# Substitutions in a nanobody against an Rhs family protein

The target was an Rhs family protein from Enterobacterales.

Target sequence: MVQCNAPNGYKTGDVDPHGNLSPNANRASGHLNTKSDGFVQSHHPIQDAWAKKRINGYQRNSAPATLLKSSSGSPHAKISAAQRARRAMPSGWDTSLKQEFNTSYREMLDAGVPSGQAKKALSDAYKYFDGLRESNIGNPFFNI

Starting nanobody, numbered sequentially along the chain: EVQLVESGGGLVQAGGSLRLSCVASGITLSDEWHAWYRQPPGNERDWVATIFGRLGFYADSVKGRFTVSRDNAKNTLYLQMNSLEPEDTATYYCWDDSHDIWGQGTLVTVSS

A model of the two together, with the target as the first chain:
Amino acid sequence: MVQCNAPNGYKTGDVDPHGNLSPNANRASGHLNTKSDGFVQSHHPIQDAWAKKRINGYQRNSAPATLLKSSSGSPHAKISAAQRARRAMPSGWDTSLKQEFNTSYREMLDAGVPSGQAKKALSDAYKYFDGLRESNIGNPFFNI
Amino acid sequence: EVQLVESGGGLVQAGGSLRLSCVASGITLSDEWHAWYRQPPGNERDWVATIFGRLGFYADSVKGRFTVSRDNAKNTLYLQMNSLEPEDTATYYCWDDSHDIWGQGTLVTVSS
Repeated sequence: MVQCNAPNGYKTGDVDPHGNLSPNANRASGHLNTKSDGFVQSHHPIQDAWAKKRINGYQRNSAPATLLKSSSGSPHAKISAAQRARRAMPSGWDTSLKQEFNTSYREMLDAGVPSGQAKKALSDAYKYFDGLRESNIGNPFFNI
Repeated sequence: EVQLVESGGGLVQAGGSLRLSCVASGITLSDEWHAWYRQPPGNERDWVATIFGRLGFYADSVKGRFTVSRDNAKNTLYLQMNSLEPEDTATYYCWDDSHDIWGQGTLVTVSS
């Protein structure tokens, strides 16, 4: 598979605040999912939609993300499908931050993300959410 | 020299509990990735649990029964194993990700 850099110099495996990885200029226009093409998508180890709902002080563009290949059958696609499946279950959004870390770790490994990349992404995510601890005192979903 | 030393294994009846310890020297265990693996007799080494910060990650076969923890003052990693089953019989190993080192292992035997 050919690895491509994003327009702003990011590449597969980079981990950085989401806003640095996924500005509008990074998106490839008109690209099709029917082939391996080296394009990548930003992936939050802790899903943005969940964190917005559950974690006080959360900012999408400050939260760590990692670049994953996004073509059909790729790690990004496999993780997205797994996320959709678990959110479709009854009470699928009633998870804690600890559960979200645990599930994200397994989903990335099952999708074929190298363990070093998965660990770095989750380490950076842990540091980010740990910095929100004082804003989440008494929040039952914040349990790291 | 960096070393990990496991202890606390032994013979226990099904339904029983054990707590394994992994004492580190030459490194500090805090805030890094550490894990427990196990090797059942005649089989490959299997992942059991991982700790990072305050987070524990668990194999499906042990989730709800095993708990990984760390005592930073003692530089010691723990694996609390409850509701033990004969299938949990294995040599248990502590692993440090940063240095890619293993302890010597401690044998756990769970009898029917």

All structures and binding outcomes here were predicted by computer, not measured.

## Trial 1: F52→T/D97→W

The starting nanobody served as the working design. Its F52, in CDR2, became a small polar threonine, and D97, in CDR3, became a bulky tryptophan. Neither original residue had known contacts, because the nanobody could not be placed reliably on the target.

Within the binder, F52→T/D97→W decreased the predicted affinity, and the pair was dropped. Placement remained uncertain, and the effects of the two substitutions could not be separated.

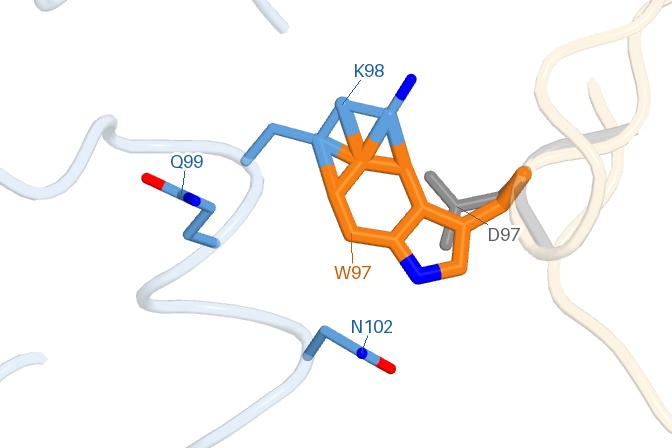
D97→W near target K98, Q99 and N102, with the old binder laid onto the new pose, the old side chain gray, the new one orange and target residues blue. Dashes in these pictures mark polar contacts in a single prediction; the description keeps to bonds found in a majority of the models.

## Trial 2: L55→I

Binder L55, a CDR2 residue with no established partner, was exchanged for its isomer isoleucine.

Upon L55→I, the modelled complex formed about as readily, and leucine stayed. The binding mode was still unresolved. Moving a side-chain branch preserves size and hydrophobicity, which may be why it mattered so little.

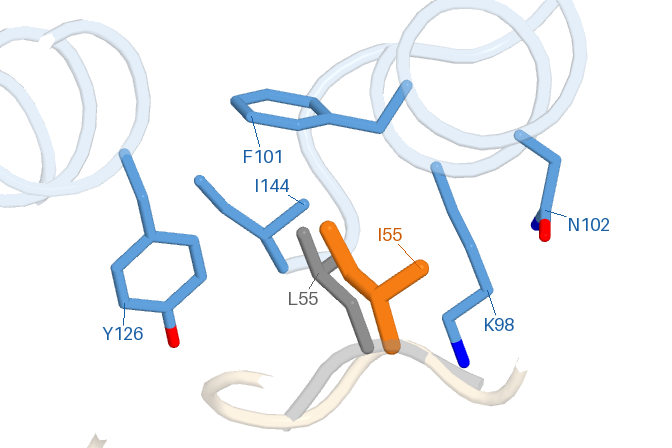
L55→I with target K98, F101, N102, Y126 and I144.

## Trial 3: F57→G

Glycine replaced binder F57 in CDR2, removing an aromatic side chain whose contacts were unknown.

The prediction was that binding would weaken if F57→G were introduced, so it was set aside. No dependable arrangement emerged. Glycine offers little hydrophobic surface and loosens the backbone, and either could have contributed.

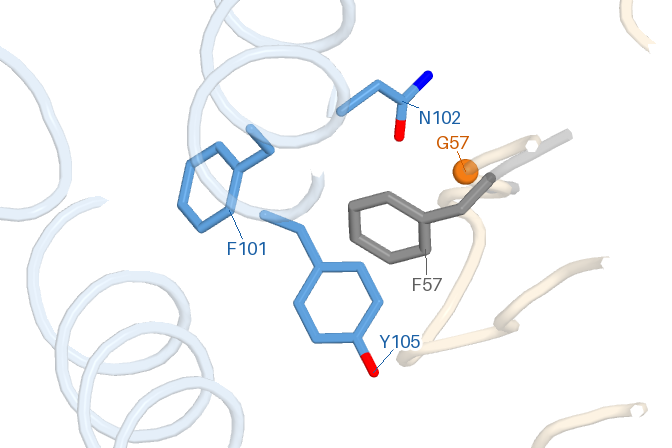
F57→G with target F101, N102 and Y105.

## Trial 4: F52→V

Binder F52, still without assigned contacts, was changed on its own to valine, which is hydrophobic but much smaller.

F52→V yielded a binder expected to grip the target less firmly than the working design, and it was discarded. Its position was also uncertain, but the result suggested that hydrophobicity alone could not replace the size or shape of the ring.

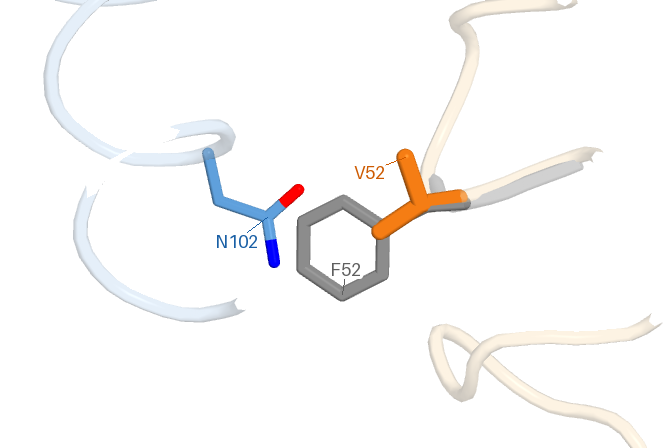
F52→V near target N102, with the old binder laid onto the new pose.

## Trial 5: L55→R/D97→G

This trial put a positive charge at binder position 55 in CDR2 and removed a negative one at 97 in CDR3. What either original residue touched was undetermined.

In the prediction, the L55→R/D97→G variant looked like a worse binder than the working design, and it was not kept. Both substitutions made the nanobody more positive, but without a trustworthy complex neither could be singled out.

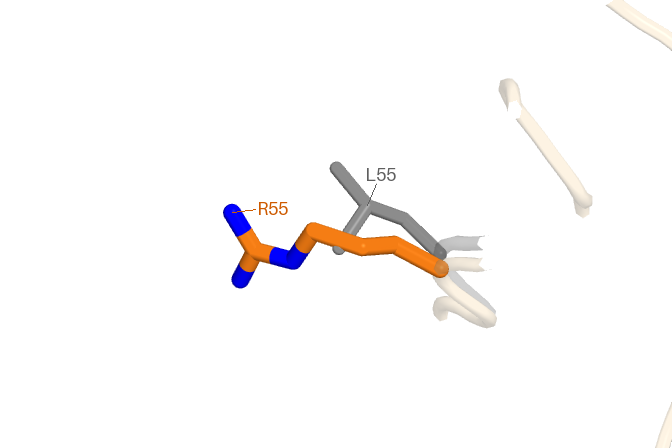
L55→R, with the old binder laid onto the new pose and no target residue close enough to draw.

## Trial 6: D97→K

Lysine reversed the charge of binder D97, whose surroundings in the complex remained unclear.

When D97→K was introduced into the working design, predicted binding declined, so aspartate was retained. The lysine could not be located with confidence either. Since it was the only substitution, the result hinted that this CDR3 position preferred an acid.

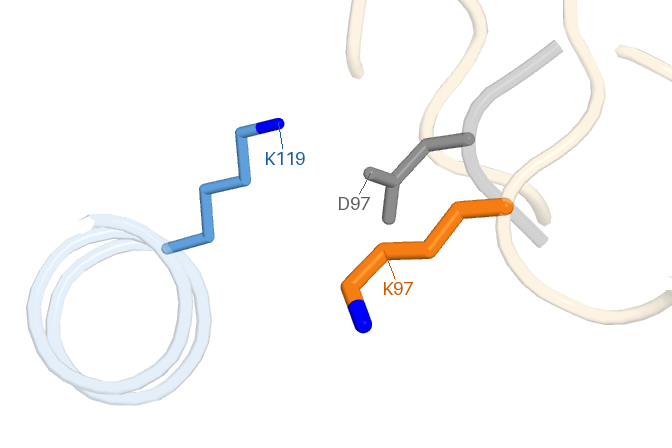
D97→K with target K119.

## Trial 7: R54→D

The opposite charge reversal was made in CDR2, where binder R54, with no identified partner, became aspartate.

R54→D lowered the binder's computed affinity and was rejected. There were no reliable contacts to explain why, but adding negative charge was evidently not a general remedy.

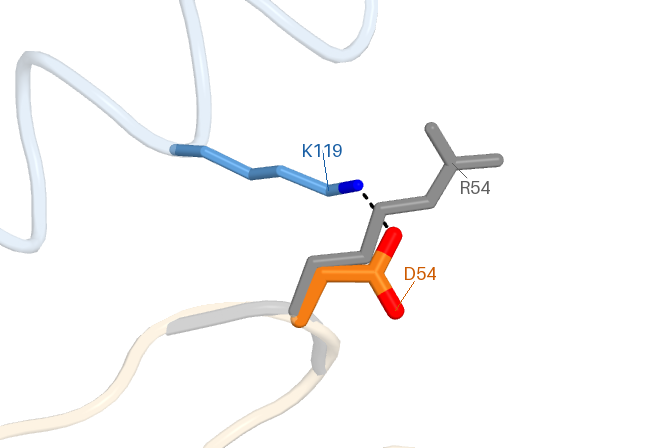
R54→D near target K119, with the old binder laid onto the new pose.

## Trial 8: F57→R

Binder F57, its contacts still undefined, gave way to a long, positively charged arginine.

Upon F57→R, the complex was predicted to form less readily, and the working design was unchanged. The docking stayed ambiguous. Arginine and glycine had both fared worse than phenylalanine, consistent with a need for a nonpolar side chain here.

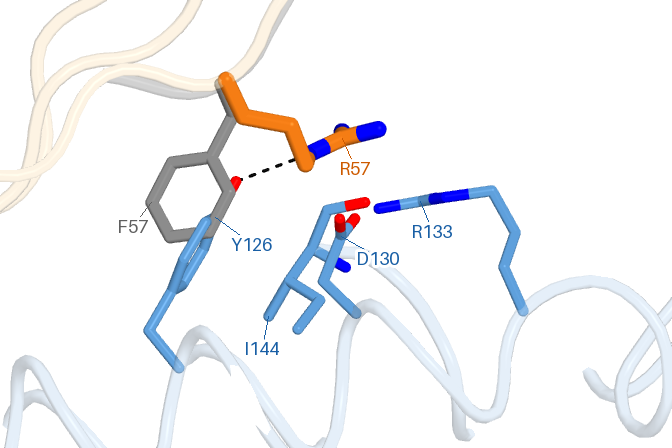
F57→R near target Y126, D130, R133 and I144, with the old binder laid onto the new pose.

## Trial 9: G56→R/D97→G

Binder G56 in CDR2 gained an arginine side chain, while D97 in CDR3 was reduced to glycine. Neither had a known role at the interface.

Binding was expected to weaken if G56→R/D97→G were introduced, and neither substitution was adopted. No convincing complex appeared. Every variant lacking D97 had so far lost ground, although arginine could also have contributed here.

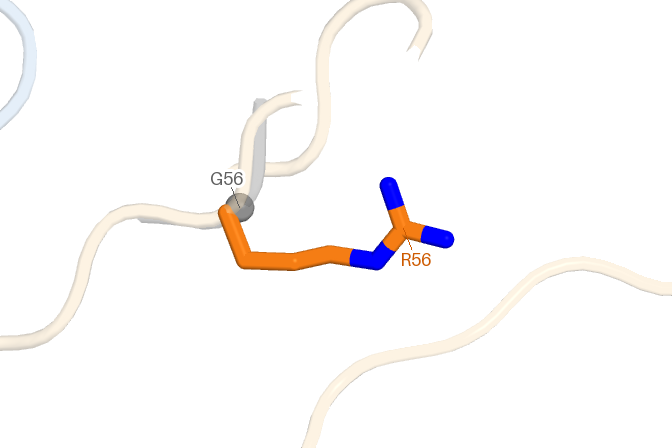
G56→R, with no target residue close enough to draw.

## Trial 10: L55→D

Aspartate placed a short, charged side chain at binder L55, which still had no assignable contacts.

L55→D gave a binder with a looser predicted grip than the working design, so leucine remained. The variant's placement was unreliable. Still, isoleucine had been tolerated where aspartate was not, suggesting that the position favored hydrophobic residues.

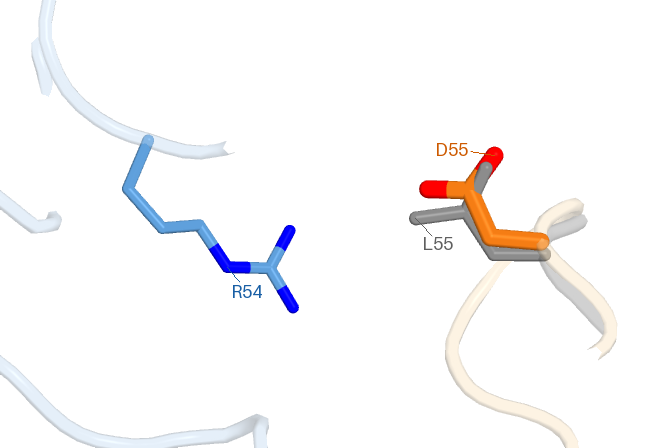
Binder L55→D near the target's R54, with the old binder laid onto the new pose.

## Trial 11: W33→E

In CDR1, binder W33 was replaced by glutamate. What the tryptophan touched could not yet be established.

The W33→E variant looked like a poorer binder in the model and was left behind. Its orientation was uncertain too. Trading a broad aromatic ring for a charge that is costly to bury may have removed useful binding surface.

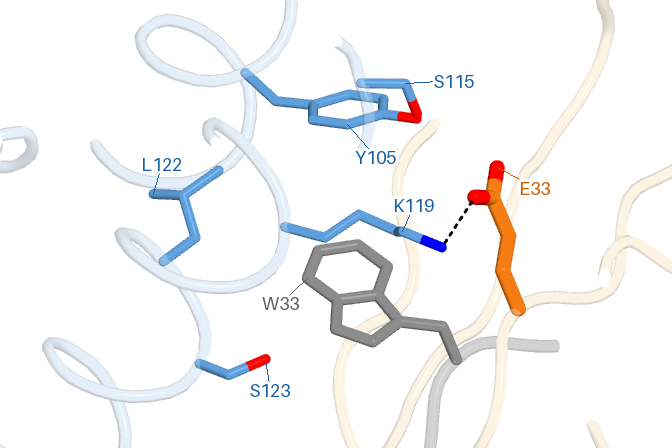
W33→E with target Y105, S115, K119, L122 and S123.

## Trial 12: F57→L

Binder F57, with its partners still unknown, became leucine, a smaller and branched hydrophobic residue.

When F57→L was introduced, predicted binding improved, and the variant became the working design. The nanobody now had a credible position, with L57 resting against F101, N102 and Y105 on a helical part of the target.

Those target aromatics offered a nonpolar surface that suited leucine. A plausible reading of all the variants was that glycine supplied too little surface, arginine brought an unsuitable charge, and the rigid phenylalanine ring fitted less comfortably.

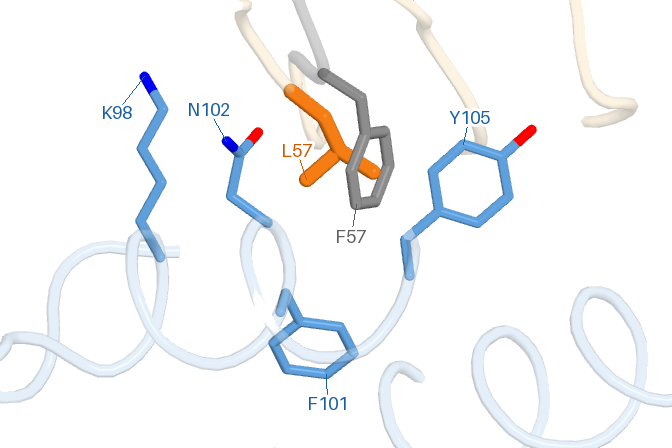
F57→L with target K98, F101, N102 and Y105.

## Trial 13: G53→R

Arginine was placed at binder G53, a CDR2 residue that made no consistent contact with the target.

G53→R increased the binder's predicted affinity and joined F57→L in the working design. The new side chain lay against target Y126. Arginine's long stem and flat guanidinium group both pair well with aromatic rings, so it probably gained by reaching a surface that glycine could not.

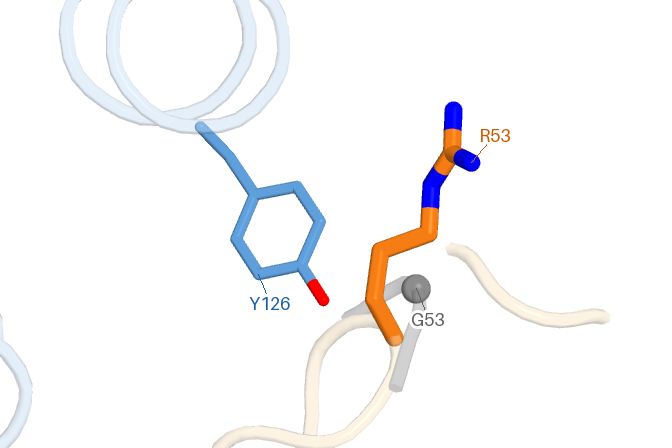
G53→R with target Y126.

## Trial 14: H34→T/G56→H

Binder H34 in CDR1, which had no lasting target contact, became threonine. Binder G56 in CDR2, which only grazed target N102, became histidine.

Upon H34→T/G56→H, the modelled complex formed more readily, and both substitutions were carried forward. T34 stayed clear of the target, and H56 likewise only brushed N102. Elsewhere, the binder's framework residue W47 gained a contact with target L109.

The benefit may therefore have been indirect, through a shift in how the nanobody sat. Neither substitution was tested alone, so neither could take the credit.

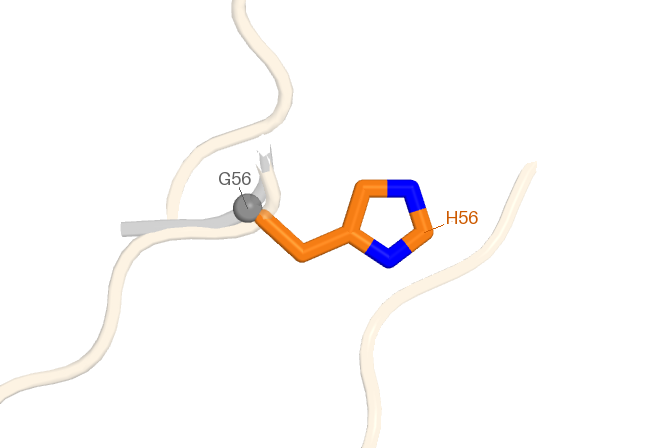
G56→H, with no target residue near enough to be shown.

## Trial 15: F52→H/D97→Q

Histidine replaced binder F52, which nestled against target L122, S123 and Y126. Glutamine replaced binder D97, which formed a salt bridge with target K119.

The prediction was that binding would weaken sharply if F52→H/D97→Q were introduced, and both were rejected. The variant could no longer be positioned reliably.

Histidine is smaller and more polar than phenylalanine, and neutral glutamine cannot form a salt bridge, so a hydrophobic contact and a charge pair were probably compromised together. Their shares were unknown, though the earlier single substitutions F52→V and D97→K suggested that both positions mattered.

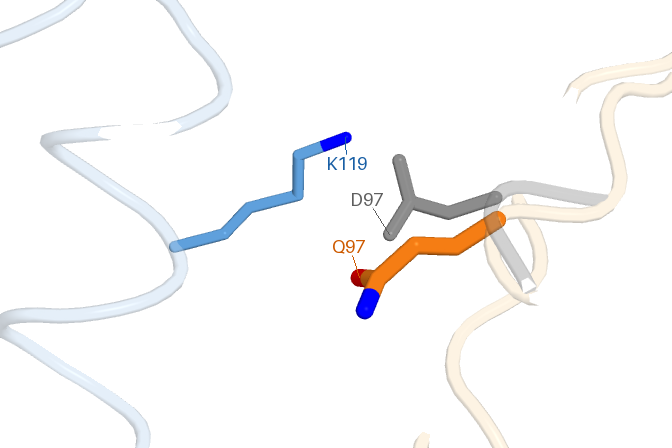
D97→Q near target K119, with the variant laid onto the earlier design's pose.

## Trial 16: W95→E

Binder W95 in CDR3, which made only glancing contact with target K119, became glutamate.

W95→E yielded a binder predicted to grip the target more firmly than the working design, and it was kept. E95 formed a salt bridge with K119, which also paired with binder D97. A large ring that contributed little had apparently been exchanged for a charge matching its neighbor. The same swap had been unfavorable at W33, so its value seemed to depend on the surroundings.

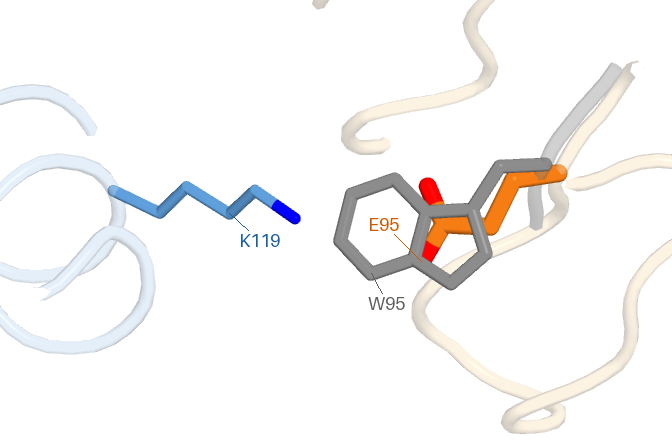
W95→E with target K119.

## What the predictions favored for this target

The best design carried H34→T/G53→R/G56→H/F57→L/W95→E. It was predicted to bind far better than the starting nanobody, with a confidently modelled interface.

Final sequence: EVQLVESGGGLVQAGGSLRLSCVASGITLSDEWTAWYRQPPGNERDWVATIFRRLHLYADSVKGRFTVSRDNAKNTLYLQMNSLEPEDTATYYCEDDSHDIWGQGTLVTVSS

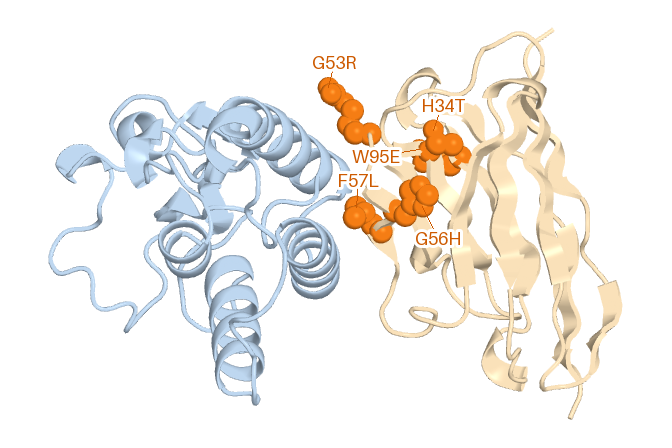
The whole final complex, with the target pale blue, the binder pale orange and side chains that differ from the start as orange spheres.

The predictions favored hydrophobic coverage of a largely helical site. Binder W33 lay against target Y105, K119 and L122 and hydrogen-bonded to S123. Binder F52 covered target L122, S123 and Y126, while W47 met target Y105, R106 and L109. Large aromatics suited these positions, although W47 was never varied.

Further along CDR2, medium-sized aliphatic residues were preferred. Binder L55 contacted target K98, F101, Y126 and I144, and L57 finished against N102 and Y105. Binder R53 added a long side chain against target Y126, and Y58 made a backbone hydrogen bond to target N102.

Acids suited two of the target's basic residues: binder E95 and D97 paired with K119, and framework D60 with R106. Binder R54 sat near the like charge of target R133, a possible liability, but aspartate there had fared worse in the poorly placed starting design.

The changes to avoid were a smaller or more polar residue at binder position 52, an acid at 33 or 55, glycine or arginine at 57, and loss of the acid at 97. Much of that evidence came from uncertain complexes or paired substitutions. Overall, the predictions favored well-fitted nonpolar side chains on the target's aromatic and leucine residues, with negative charge directed at K119 and R106.